User: One tryptophan, set in a strand, is the most distinctive residue of this site on the transcriptional coactivator p15 (PC4) C-terminal domain-containing protein from Autobranchia. Greasy strand residues, lysines and a helix surround it. The binder is a nanobody. Here are both chains.
Target: MTSSSSCGSIGFHRSKFVQAKEWKDQIRIDVREWELKDGKLIPTRKGISLSLNRWKLLTNSFDKLDQALAEQKDHSSHLGRNVYSSVQARANCVNIRQYWLPPNETEVVPTRKGITLRPGEYAKLKDVASVIGDFVPELNSIVPCPYSSDHQNQLGFLRCSECNPDNFLVW
Starting binder, the first parent sequence: QVQLQESGGGLVQAGGSLRLSCAASGSQLRLDTAGWYRQAPGKQREFVAISGLLSTDYAGSVKGRFTISRDNAKNTVYLQMNSLEPEDTAVYYCNVLRDDEDYWGQGTQVTVSA

Co-folded model of the target and the binder:
């Protein structure tokens, strides 16, 4: 019995876009599926809005994601709080997704806030990342939280709600 | 408020080219999604082209002939239309999506004669 690939929608023509958006006076980078509905292309729920910190961590994870795709091995990189980029080798895709730990549960589960990219779509994301600083200059002043001097040790790292990889209880 | 003003429409012979412009006042296009839609008489409005930050997409009927672009410094989005066909005759509308709200221009008529 064969199963559908987890890298995208079967039988749909969909566009995946990267956009800069302002929300509560902060610039965020949105990666999202759009669909044609009643003659208008509209955003869907399948996507994720990344802070500039999380976007930079995503771009810093590209080399490891590339290696994992090439070697057909699973990989996961923490992007802050409960957000991860990953390679699912069996599905041959890159996933950027929020996870949560439901109350009274021991297993972390993925949320609907995320996107799955086929290798060609992931390559286009990397192309955007290489030039996005020209359009979102705010990125040039961001030092990702894990790289700040007070987060360079385990204690500082684990006390930060953004840096702690076990922080799945905050939405 | 975002206000959109289209220009560049007109009458052109088949095989010709036109460039549509959409100037957005009160907008920062780098923070917006911009697109073009068209409506022929008696038909529903249809998608033509859309531009995210550096990503674009096109309706199948216009791929290879139309190119959307933007100049964020001038808050202007463009639609370069080449190899025009009579089937491209329509009113063309500029669209900007900001904060989950759509803004539309009043439209510009494009007429392609044989």
């Amino acid at each position: 019995m064969t199963s559908s690939s987890s890298c995208g929608s079967i039988g749909f023509h969909r566009s995946k876009f990267v956009q800069a958006k302002e929300w509560k006076d902060q610039i965020r980078i949105d990666v999202r599926e759009w669909e044609l509905k009643d003659g208008k292309l509209i955003p869907t729920r399948k996507g994720i809005s990344l802070s500039l910190n999380r976007w930079k961590l995503l771009t810093n994870s590209f080399d490891k994601l590339d290696q994992a795709l090439a070697e057909q091995k699973d990989h996961s990189s923490h992007l802050g709080r409960n957000v991860y980029s990953s390679v699912q080798a069996r599905a041959n895709c890159v996933n950027i997704r929020q996870y949560w730990l439901p109350p009274n549960e021991t297993e972390v589960v993925p949320t609907r806030k995320g996107i799955t990219l086929r290798p060609g779509e992931y390559a286009k994301l990397k192309d955007v990342a290489s030039v996005i600083g020209d359009f979102v200059p705010e990125l040039n002043s961001i030092v990702p939280c894990p790289y700040s001097s007070d987060h360079q040790n385990q204690l500082g790292f684990l006390r930060c709600s953004e840096c702690n990889p076990d922080n799945f209880l905050v939405w | 408020q975002v206000q959109l003003q289209e220009s560049g429409g007109g009458l052109v012979q088949a095989g010709g080219s036109l460039r549509l412009s959409c100037a957005a006042s009160g907008s920062q296009l780098r923070l917006d999604t911009a697109g073009w839609y068209r409506q022929a008489p008696g038909k529903q409005r249809e998608f033509v082209a859309i531009s995210g930050l550096l990503s674009t997409d096109y309706a199948g009927s216009v791929k290879g002939r139309f190119t959307i672009s933007r100049d964020n410094a001038k808050n202007t989005v463009y639609l370069q239309m080449n190899s025009l066909e009579p089937e491209d005759t329509a009113v063309y509308y500029c669209n900007v999506l900001r904060d989950d709200e759509d803004y539309w221009g009043q439209g510009t008529q494009v007429t392609v004669s044989a």
How does the binder meet that tryptophan?

Advisor: Through T33 in CDR1 and I50 and L97 in the binder, which all pack on target W34. CDR2 leucines reach the target's helix, and D102 pairs with target K40. All of this, structures and outcomes alike, is computed; none of it is measured.

User: Start in CDR2, with S55Y. How does that mutant fare?

Advisor: It is expected to hurt badly, so the parent sequence stays. S55 packs on target F17, in a strand. The mutant's own placement is too uncertain to read, but tyrosine is far bulkier than serine and may not fit there.

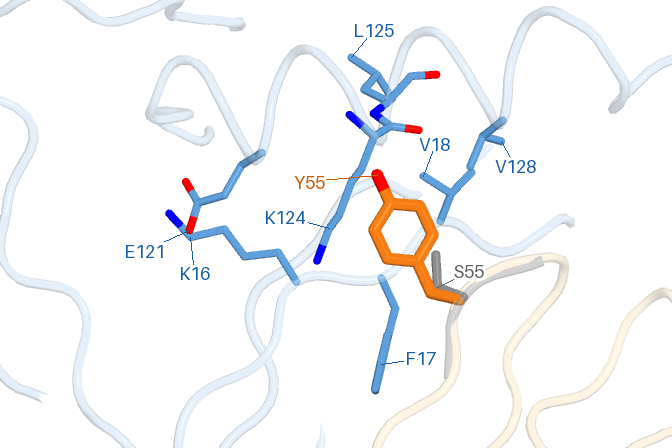
S55Y in close-up, with the old side chain gray, the new one orange and target residues including F17, K124 and V128 blue. Dashes in these pictures mark polar contacts in a single prediction; some don't hold up in repeat predictions, and the text doesn't count them.

User: And L54F, next door?

Advisor: Predicted affinity is lower, and the parent sequence is kept. L54 packs on V128, V131 and F135 of the target's helix. No trustworthy pose shows what F54 does instead; perhaps the larger, aromatic ring suits this patch less well than leucine.

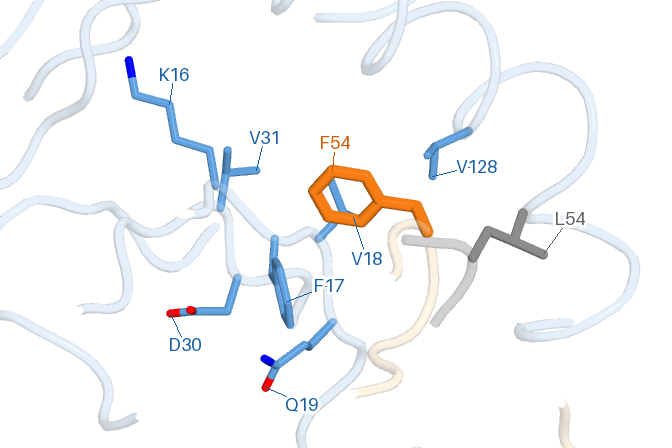
L54F, laid onto the parent's pose, with target residues including F17, Q19 and V128.

User: What about S55G/D100S, one substitution in CDR2 and one in CDR3?

Advisor: The mutant is inferior by the score, and neither change is carried forward. S55 packs on target F17, while D100 makes only marginal contact with target K21. The new contacts can't be read reliably. Serine lacks the negative charge that could attract K21, which may contribute, but the two effects aren't separated.

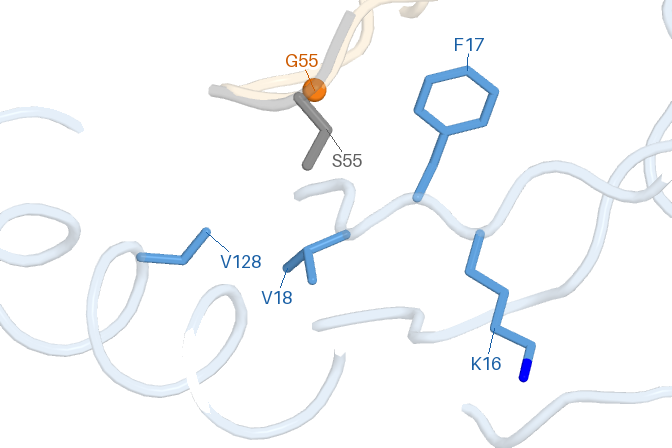
The S55G part of the mutant, near target residues K16, F17, V18 and V128.

User: Now R30I/L54F, pairing a CDR1 change with the earlier phenylalanine.

Advisor: A large predicted loss, so the parent sequence stands. R30 hydrogen-bonds to the backbone of target F135 and forms a salt bridge with target E138. Uncharged isoleucine can't keep that salt bridge. Still, L54F alone is already predicted to hurt, so R30I's share is unclear, and the mutant's pose is unreliable.

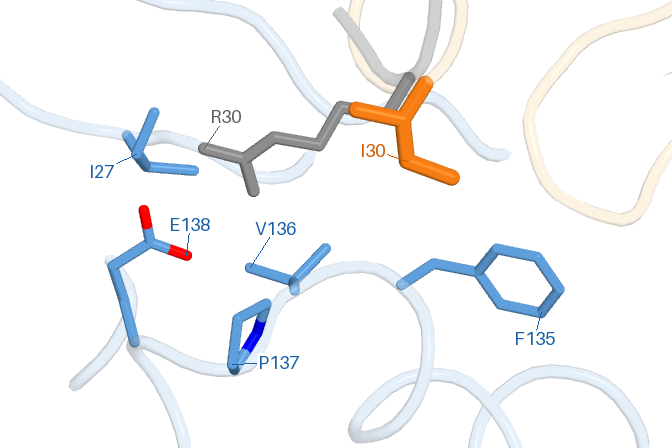
The R30I part of the mutant, laid onto the parent's pose, near target residues F135 and E138.

User: Does L54M/D100N do any better or worse?

Advisor: Predicted affinity falls steeply, and both substitutions are dropped. L54 has its helix contacts with target V128, V131 and F135; D100 only grazes target K21. The model settles on no dependable arrangement for M54 or N100. Asparagine gives up a negative charge near a lysine, a possible factor, but the pair can't be untangled.

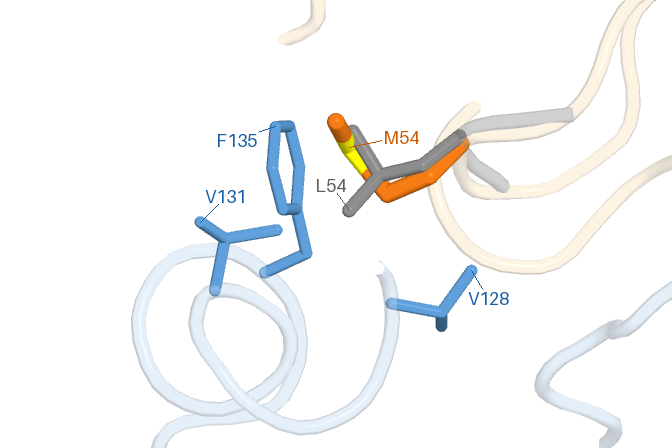
The L54M part of the mutant, facing target residues V128, V131 and F135.

User: Take D99P alone, in CDR3.

Advisor: It is far inferior by the score, leaving the parent sequence unchanged. D99 has only a slight contact with target E22, so lost contacts explain little. Proline is rigid and may disturb the loop, though the mutant's predicted pose is too unsure to show it.

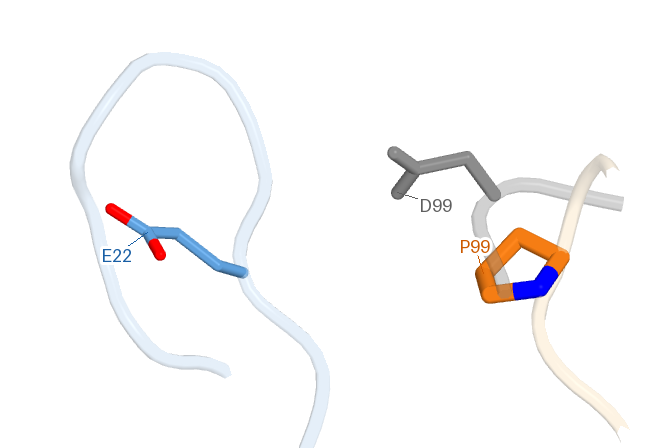
D99P beside target residue E22.

User: Next is R30G/D102G, which removes two charged side chains.

Advisor: This mutant is expected to hurt severely, and the parent sequence remains. R30 holds target F135 and E138 as before, and D102 packs on and forms a salt bridge with target K40. Glycine can't make either salt bridge, a plausible reason for the loss. How much each position matters stays open, and the new pose is unreliable.

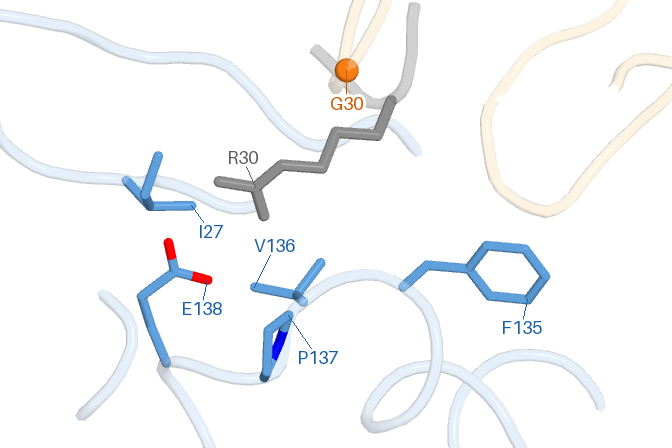
The R30G part of the mutant, laid onto the parent's pose, near target residues F135 and E138.

User: And L53I/D102E, where both residues keep their general character?

Advisor: Even so, the predicted loss is large, and neither is kept. L53 packs on target I132 and F135 in the helix; D102 pairs with K40. Glutamate keeps the negative charge, so charge alone can't explain this result. Without a credible pose for the mutant, the cause is unknown.

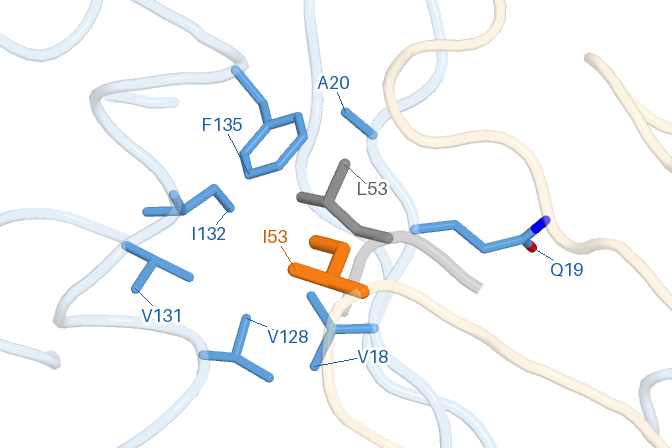
The L53I part of the mutant, among target residues including V128, I132 and F135.

User: Return to CDR1 with R30F/T33L. What happens near the tryptophan?

Advisor: Predicted affinity rises strongly, and the mutant becomes the parent sequence. F30 gives up R30's polar contacts and packs on target F135. T33 loses its hydrogen bond to target Q19, but L33 packs on F17, Q19 and W34. Greasy side chains probably suit these largely nonpolar neighbors. Some contacts elsewhere are lost, including I50 on W34, and the two substitutions share the credit.

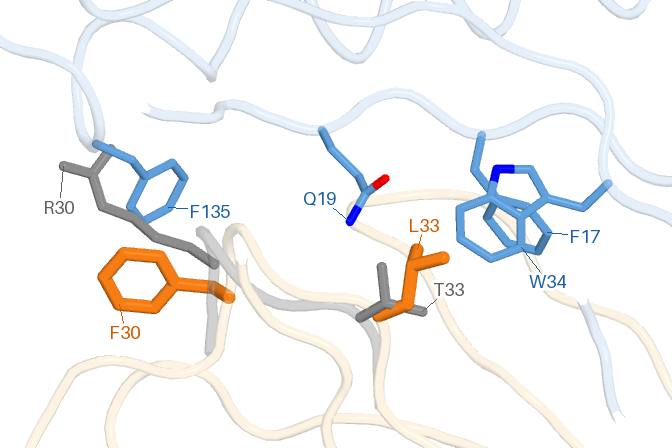
R30F/T33L, with the old binder laid onto the new pose, near target residues F17, Q19, W34 and F135.

User: With F30 and L33 in place, try D100N/D102T.

Advisor: Predicted affinity is much lower, so the parent sequence with F30 and L33 is retained. There, D100 forms a salt bridge with target K21 and D102 one with K40. Neither N100 nor T102 keeps a lasting target contact, and the whole pose shifts. Losing two negative charges opposite two lysines is a likely reason.

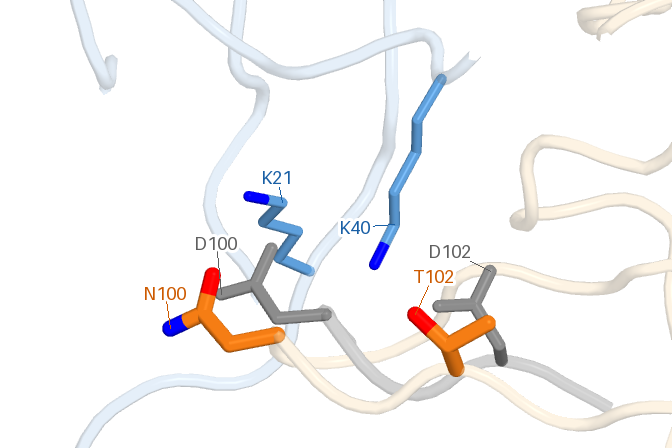
D100N/D102T near target residues K21 and K40.

User: What does L97I, a subtle CDR3 change, do?

Advisor: It is expected to help, and I97 joins the parent sequence. Leucine and isoleucine both pack on target W34, so the listed contacts don't explain the gain. Both are nonpolar; only the side chain's shape differs.

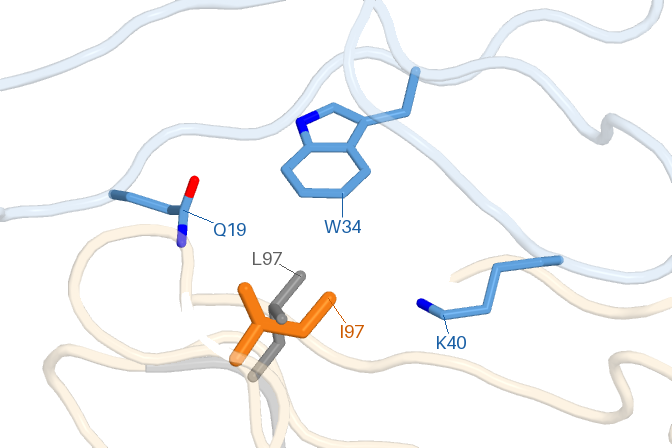
L97I near target residues Q19, W34 and K40.

User: Then L33N, right against the tryptophan?

Advisor: A heavy predicted loss; L33 stays. N33 still touches target F17, Q19 and W34, but asparagine is polar and probably a poorer partner for the two aromatic residues. The hydrogen bond from the binder's D99 to the backbone of target E22 also disappears.

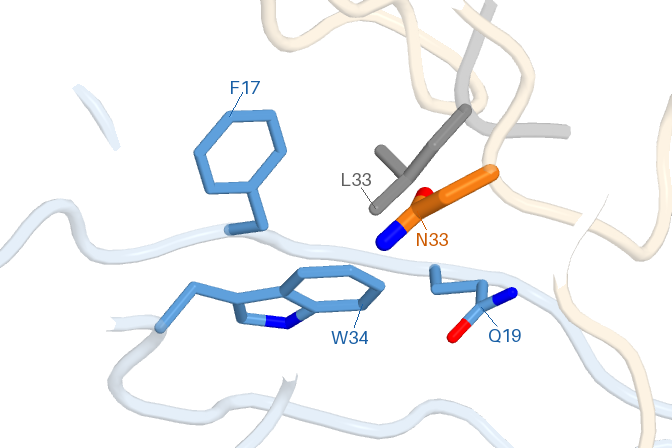
L33N near target residues F17, Q19 and W34.

User: How about I50L/D57L in CDR2?

Advisor: The mutant is far inferior by the score, and the parent sequence is unchanged. L50 packs on target F17 and L41, just as I50 does. D57 packs on and hydrogen-bonds to target S15; L57 packs on S15 and L41 but can't make that bond. This may matter, though the CDR2 leucines also shift along the helix and the pair isn't separated.

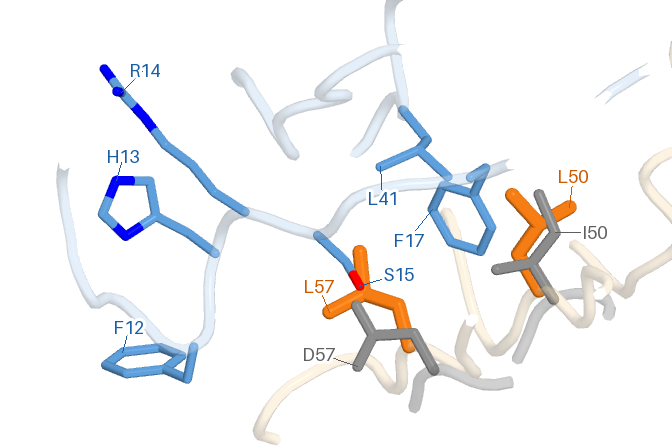
I50L/D57L near target residues including S15, F17 and L41.

User: Back to the two aspartates, with D100N/D102Q.

Advisor: Predicted affinity is lower again, and both aspartates stay. N100 swaps the salt bridge with target K21 for a hydrogen bond, while Q102 loses its steady hold on K40. The binder's W104 also stops packing on K40. Neutral side chains probably answer these lysines less well than acids.

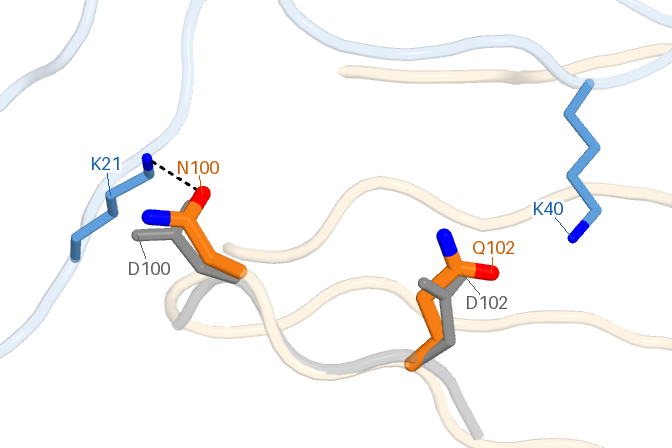
D100N/D102Q near target residues K21 and K40.

User: Could L33W/Y58N offer more surface to the tryptophan?

Advisor: It is expected to hurt greatly, so nothing changes in the parent sequence. L33 packs on target F17, Q19 and W34; Y58 has no steady target contact. The mutant's contacts can't be trusted. Tryptophan may simply be too large at 33, but Y58N changes alongside it.

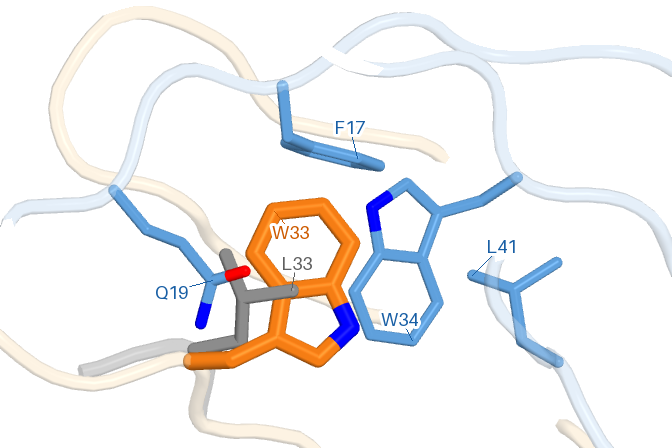
The L33W part of the mutant, laid onto the parent's pose, near target residues F17, Q19, W34 and L41.

User: Finally, L31T/R98K.

Advisor: A predicted gain, and both substitutions are carried forward. L31 has only weak contact with the target. T31 packs on target Q19, A20 and I132 and hydrogen-bonds to the backbone of A20, which leucine's side chain can't do. Neither R98 nor K98 holds a steady target contact, so T31 is the likelier source, though it isn't tested alone.

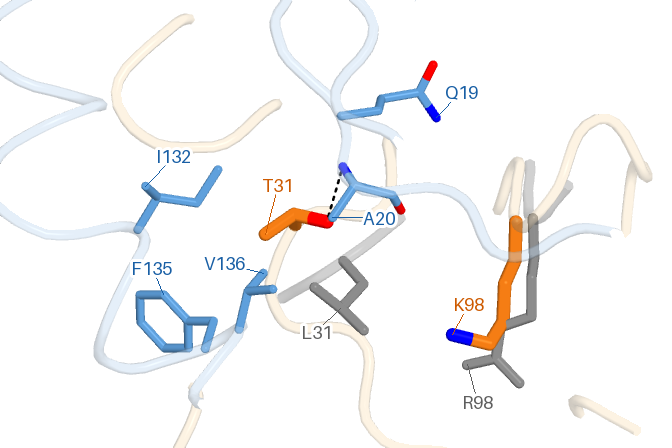
L31T/R98K near target residues including Q19, A20 and I132.

User: So which sequence is the overall best?

Advisor: This last parent sequence, with F30, T31, L33, I97 and K98; its predicted affinity is far higher than the starting binder's.
Final binder: QVQLQESGGGLVQAGGSLRLSCAASGSQLFTDLAGWYRQAPGKQREFVAISGLLSTDYAGSVKGRFTISRDNAKNTVYLQMNSLEPEDTAVYYCNVIKDDEDYWGQGTQVTVSA

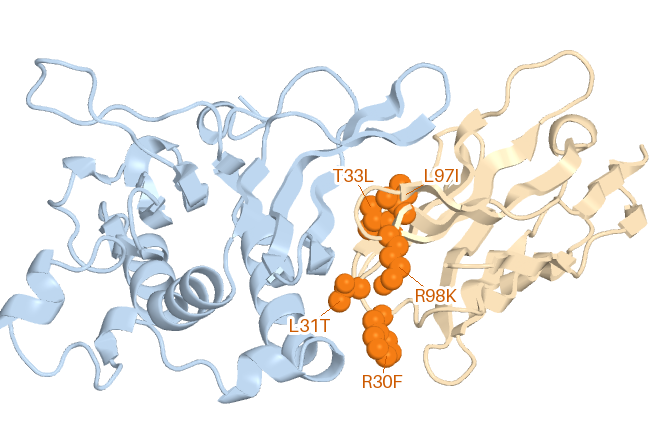
The whole final complex, with the target pale blue, the binder pale orange and the side chains that differ from the start shown as orange spheres.

User: What does this target want from a binder?

Advisor: The predictions favor a greasy center with charged and polar contacts around it. At 33, leucine suits F17 and W34; asparagine is predicted to hurt, and so is tryptophan, though only alongside Y58N. Phenylalanine at 30 can pack on F135, but its gain is shared with L33. Isoleucine is favored over leucine at 97, against W34.

Along the helix, keep L53 and L54, which pack on V128, V131 and I132. L54F alone is predicted to hurt; the evidence on L53I and L54M comes only from pairs.

Keep aspartates at 100 and 102, facing K21 and K40. Every neutral replacement tried there falls, always in combination, and even D102E loses alongside L53I. D57 can bond to S15, and T31 can reach the backbone of A20, again with paired evidence.

Avoid bulk at S55 and proline at D99. The framework residues Y37, F47 and W104 also contact the K40 and L41 edge, but no substitution tests them.